Biochemist: The target is a gene transfer agent family protein from Ancylobacter: MTAMVANPHRGQVSLVAGEATYTLSMSINAMCALEAHLGRPMGAVMTDILAMHGDPSRMSLTLLRAVLWAALRDHHSVDEAKAGEVMGEVGLPSALAGVTQAFTLAFPAKKAGADVRPPAATG

The starting nanobody, numbered sequentially, is: EVQLVESGGGTVQPGGSLRLSCEVSGTDSIIITSGWDRQAPGKQRELVATITLSGILQYADSVKGRFAISRDKDKNTVYLEMNNLKPEDTAVYYCDVDWWNTRSFEILDSWGQGTQVTVSS

Structural biologist: Every structure and outcome here comes from computational prediction, with nothing measured in an assay.

Biochemist: The first candidate is Ser110Lys, in the binder's CDR3, where serine grazes target Ala112. What happens?

Structural biologist: Predicted affinity falls, so the starting design remains the running best. Lysine also just grazes Ala112. Binder Asp109 gains a salt bridge to target Lys111, but binder Trp100 loses target Gly43, which may cost more.

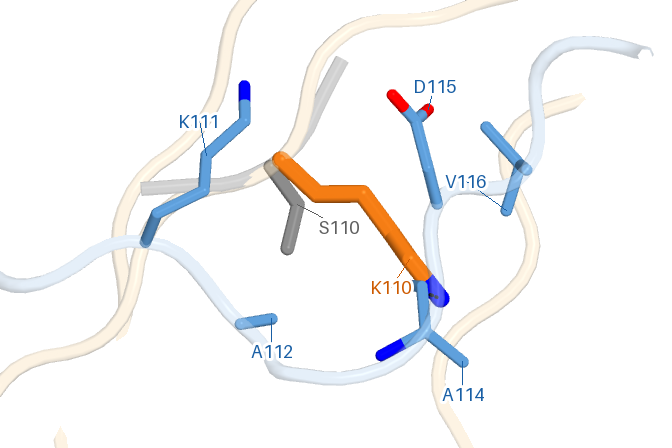
Ser110Lys near target Lys111 and Ala112, with the old binder overlaid on the new pose, the old side chain gray, the new orange and target residues blue. Dashes in these pictures mark polar contacts in a single prediction; some don't hold up in repeat predictions, and the text doesn't count them.

Biochemist: And Ser54Ala, in CDR2? That serine hydrogen-bonds to target His53 and rests against Ala97.

Structural biologist: Predicted affinity rises, making this the running best. Alanine keeps the Ala97 contact, while target His53 loses its hydrogen bonds from both this position and binder Lys73. The contacts don't explain the gain.

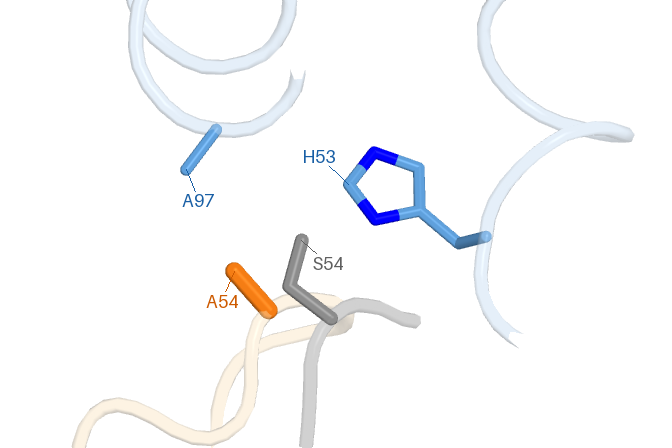
Ser54Ala beside target His53 and Ala97.

Biochemist: CDR3's Ile107 touches target Thr104, Phe107 and Ala109, with a backbone hydrogen bond to Lys110. What does Ile107Met do?

Structural biologist: It leaves predicted affinity about level, so isoleucine stays. Methionine trades target Thr104 for Pro108 and keeps the rest, suggesting that a similarly sized hydrophobic residue can substitute.

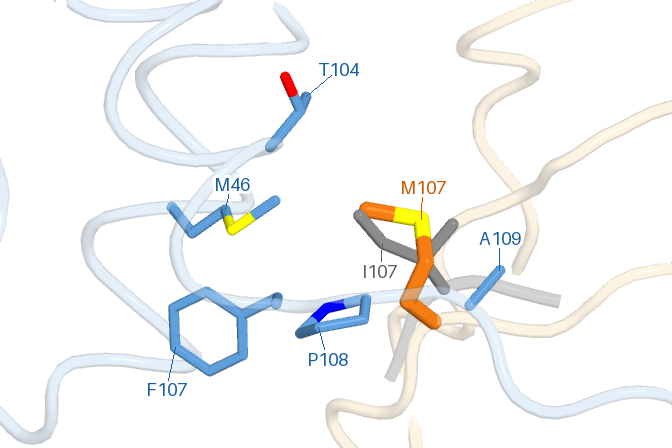
Ile107Met with target Thr104, Phe107, Pro108 and Ala109.

Biochemist: What about Asp98Glu? This CDR3 aspartate only brushes target Ala109.

Structural biologist: Modelled affinity falls, and the mutation is dropped. Glutamate sits more firmly against Ala109 and other contacts form, but binder Thr102 loses target Thr47. The longer side chain may shift the loop.

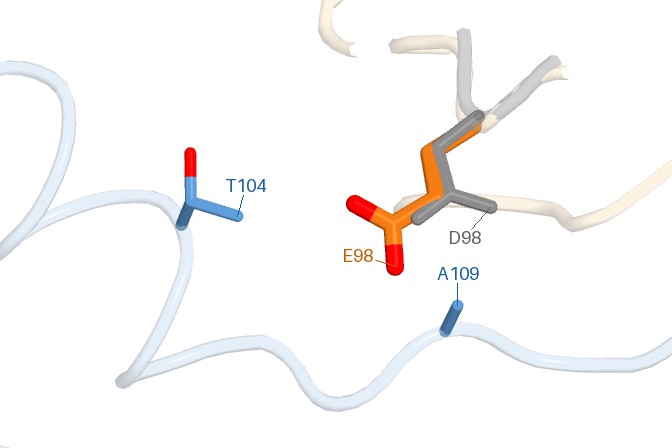
Asp98Glu near target Thr104 and Ala109.

Biochemist: Ile107Trp puts an aromatic ring where isoleucine meets target Thr104, Phe107 and Ala109. How does it fare?

Structural biologist: Predicted affinity falls sharply. Tryptophan adds target Met46 and Leu50 and a hydrogen bond to Phe107's backbone, yet binder Trp100 loses its contact with that phenylalanine. The new ring probably crowds its neighbor.

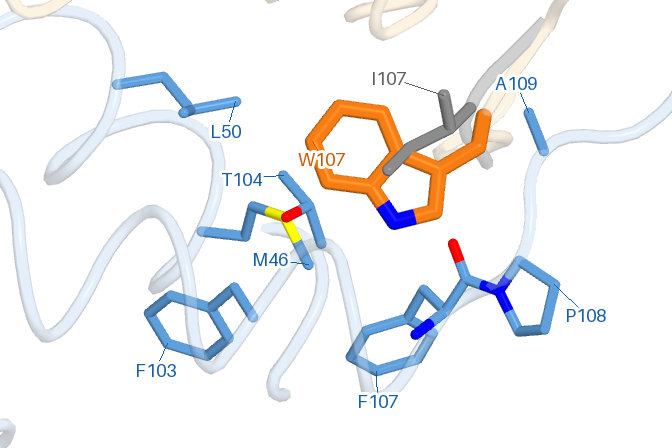
Ile107Trp among target Met46, Leu50, Thr104 and Phe107.

Biochemist: Trp100, in CDR3, lies against target Gly43, Met46, Thr47, Leu50 and Phe107, and hydrogen-bonds to Thr47. What follows from Trp100Pro?

Structural biologist: A steep fall in predicted affinity. The binder can no longer be placed reliably, presumably because proline cannot cover that largely hydrophobic patch or donate the hydrogen bond.

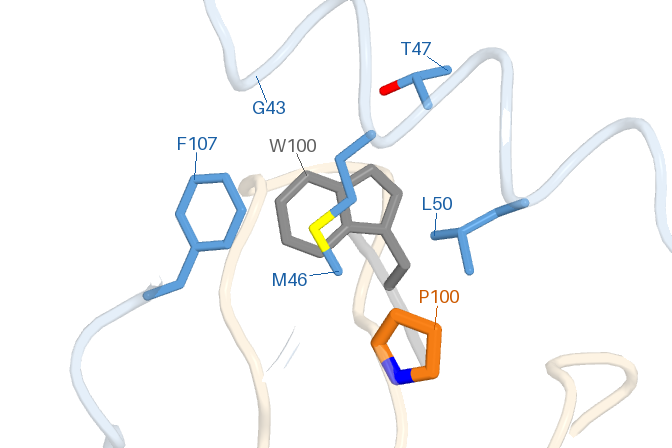
Trp100Pro with target Met46, Thr47, Leu50 and Phe107.

Biochemist: And Leu53Pro, in CDR2, where leucine touches target Leu50 and His53?

Structural biologist: Computed affinity falls a long way. Proline keeps His53 but loses Leu50, and binder Trp100 and Thr102 lose packing against target Thr47. Despite gains elsewhere, proline likely gives up useful hydrophobic contact and constrains the loop.

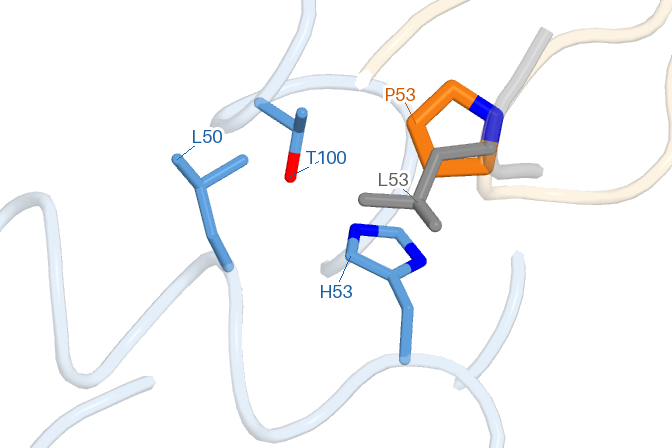
Leu53Pro beside target Leu50 and His53.

Biochemist: CDR3's Asp109 pairs with target Lys110, backbone to backbone. Does Asp109Ser matter?

Structural biologist: Predicted affinity hardly moves, so aspartate is retained. Serine keeps that hydrogen bond and adds another to target Ala112. Both use main-chain atoms, which may explain the tolerance.

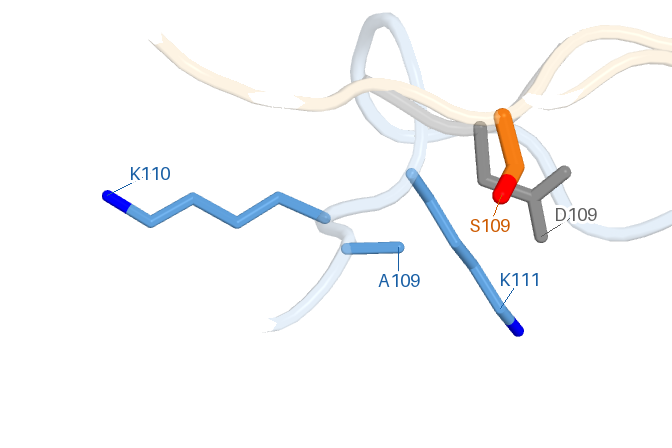
Asp109Ser alongside target Ala109, Lys110 and Lys111.

Biochemist: Trp100Thr puts a small polar residue where the ring spans target Gly43, Met46, Thr47, Leu50 and Phe107. The result?

Structural biologist: Expected affinity falls heavily, and no dependable pose emerges. Threonine can form hydrogen bonds, but is probably too short to span the patch.

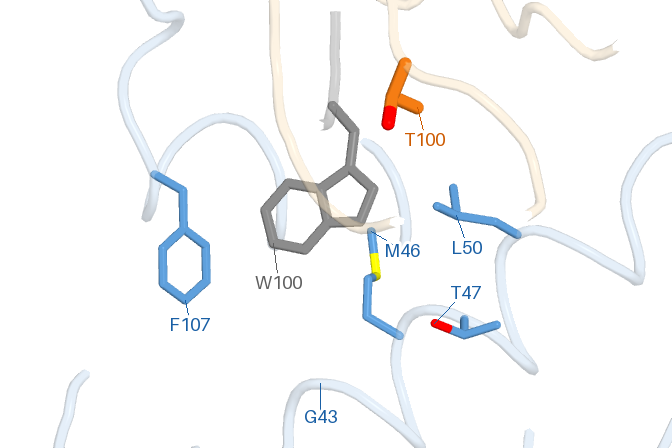
Trp100Thr with target Gly43, Met46, Thr47 and Leu50.

Biochemist: In CDR1, Ile32 contacts target Leu50 and Thr104. What about Ile32Glu?

Structural biologist: This candidate falls far below the running best in predicted affinity, with its placement uncertain. Burying a charge against Leu50 would plausibly be costly.

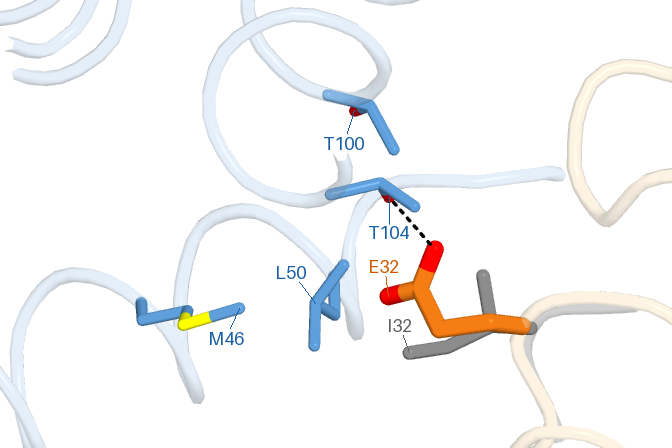
Ile32Glu near target Leu50 and Thr104.

Biochemist: Trp100Ile offers a branched hydrophobic residue to tryptophan's patch around target Met46, Leu50 and Phe107. How does that compare?

Structural biologist: Predicted affinity falls steeply, again without a trustworthy pose. Since proline, threonine and isoleucine all fare poorly, the site seems to need the indole's breadth, perhaps with its hydrogen bond.

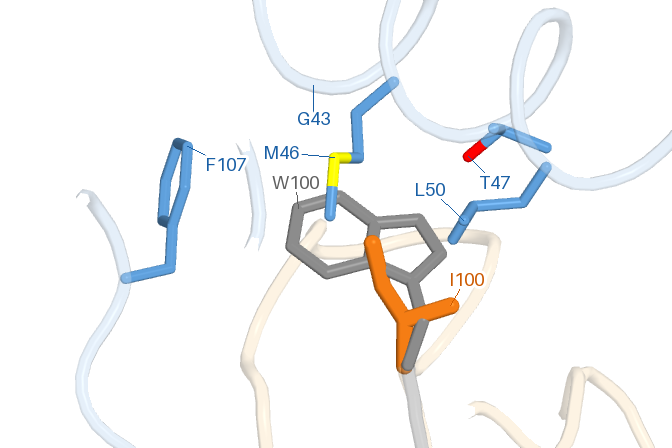
Trp100Ile overlaid on the earlier design's pose, with target Met46, Thr47, Leu50 and Phe107.

Biochemist: And Leu108Ile? That CDR3 leucine leans on target Lys110.

Structural biologist: There is little change in predicted affinity, and leucine stays. Isoleucine touches target Ala112 instead, apparently an even exchange.

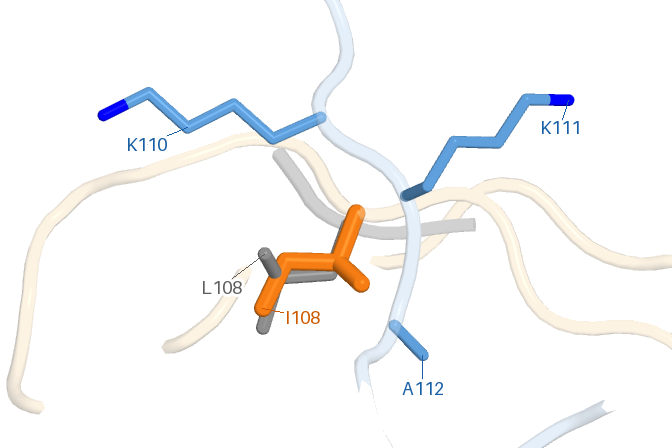
Leu108Ile beside target Lys110, Lys111 and Ala112.

Biochemist: What does Leu53Ile do, where the binder's leucine meets target Leu50 and His53?

Structural biologist: Predicted affinity rises, and the mutation joins Ser54Ala in the running best. Isoleucine has the same partners, so the contacts alone don't explain it. Its branching may fit better while preserving the Leu50 contact that proline loses.

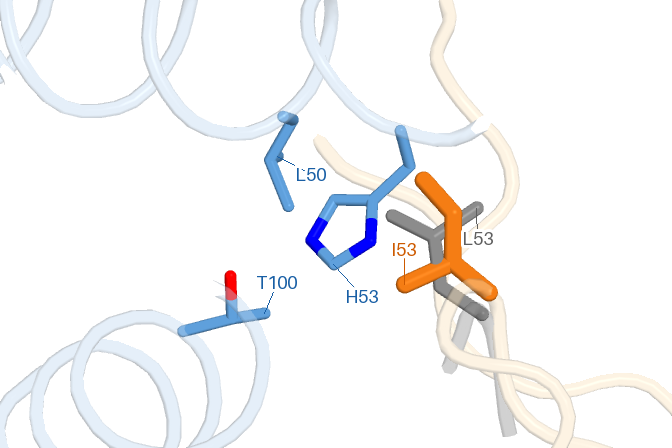
Leu53Ile with target Leu50, His53 and Thr100.

Biochemist: In this background, binder Ile107 touches target Thr104 and Phe107. How does Ile107Trp fare here?

Structural biologist: Modelled affinity falls, so isoleucine remains. Tryptophan adds target Pro108, Ala109 and a backbone hydrogen bond to Lys110. However, binder Ile53 loses target Leu50, and binder Trp100 again loses target Phe107, consistent with crowding.

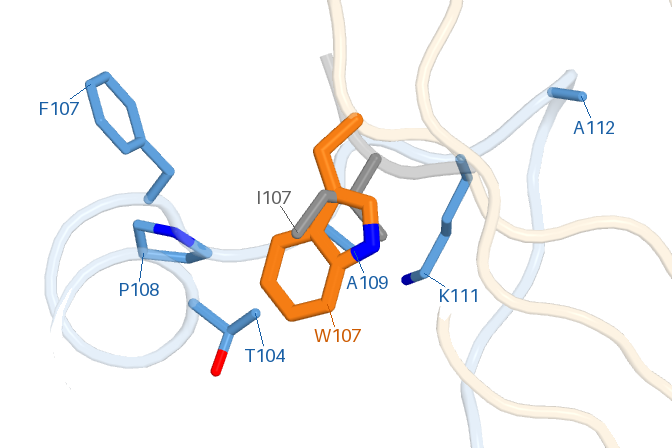
Ile107Trp among target Thr104, Phe107, Pro108 and Ala109.

Biochemist: Binder Asp98 now has no consistent partner on the target. What about Asp98Asn?

Structural biologist: Predicted affinity is essentially unchanged, and aspartate is kept. Asparagine skims target Thor104 and Ala109. Taken with the glutamate result, this suggests that length matters more than charge here.

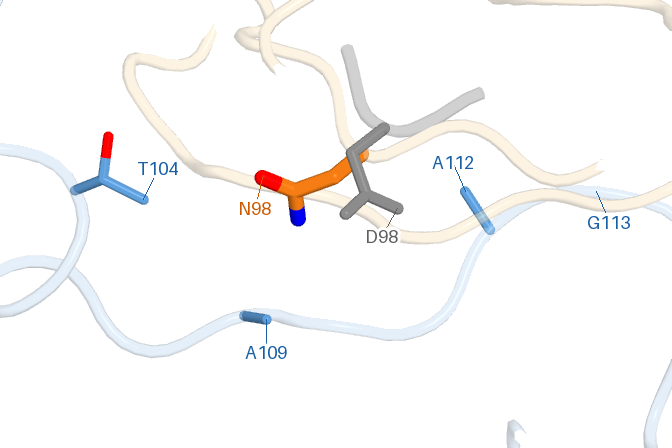
Asp98Asn near target Thr104 and Ala109.

Biochemist: And Phe105Asn, where the CDR3 ring rests on target Gly43?

Structural biologist: Computed affinity holds about steady, leaving the running best in place. Asparagine still meets Gly43, though binder Thr102 loses target Thr47. The aromatic ring appears dispensable.

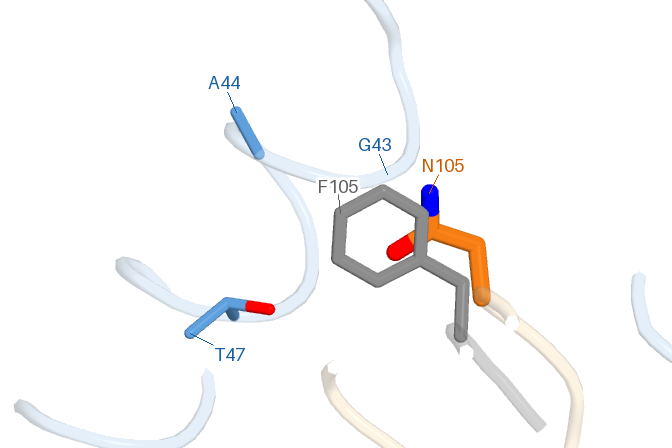
Phe105Asn beside target Gly43, Ala44 and Thr47.

Biochemist: Which design comes out best overall?

Structural biologist: Ser54Ala + Leu53Ile, with a confidently modelled interface and predicted affinity far above the start. Its sequence is: EVQLVESGGGTVQPGGSLRLSCEVSGTDSIIITSGWDRQAPGKQRELVATITIAGILQYADSVKGRFAISRDKDKNTVYLEMNNLKPEDTAVYYCDVDWWNTRSFEILDSWGQGTQVTVSS

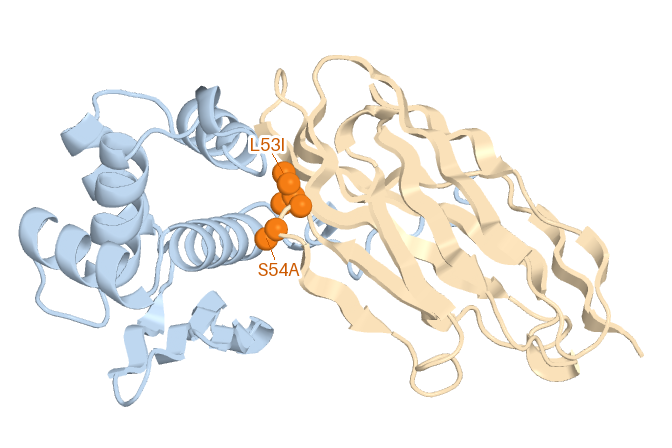
The final complex, with the target pale blue, the binder pale orange and the Ser54Ala + Leu53Ile side chains as orange spheres.

Biochemist: So what does this target want from a binder?

Structural biologist: The predictions favor hydrophobic cover for its helical surface around Leu50. Binder Trp100 is central, reaching from target Gly43 to Phe107 and hydrogen-bonding to Thr47. Binder Ile30, Ile32 and Ile53 also gather around Leu50. In CDR2, isoleucine is preferred at 53, and alanine at 54 against target Ala97. Binder position 107 suits a medium-sized hydrophobic residue, either isoleucine or methionine.

In the final model, binder Asp37, Asp96 and Asp109 also form salt bridges with target Arg117, though no candidate isolates their value. Binder positions 105, 108 and 109 tolerate the substitutions tried, without benefit.

On the binder, the predictions argue against replacing Trp100, and against glutamate at 32 or 98, proline at 53, tryptophan at 107 and lysine at 110. Extra contacts seem to be a poor trade when they disturb Trp100's packing.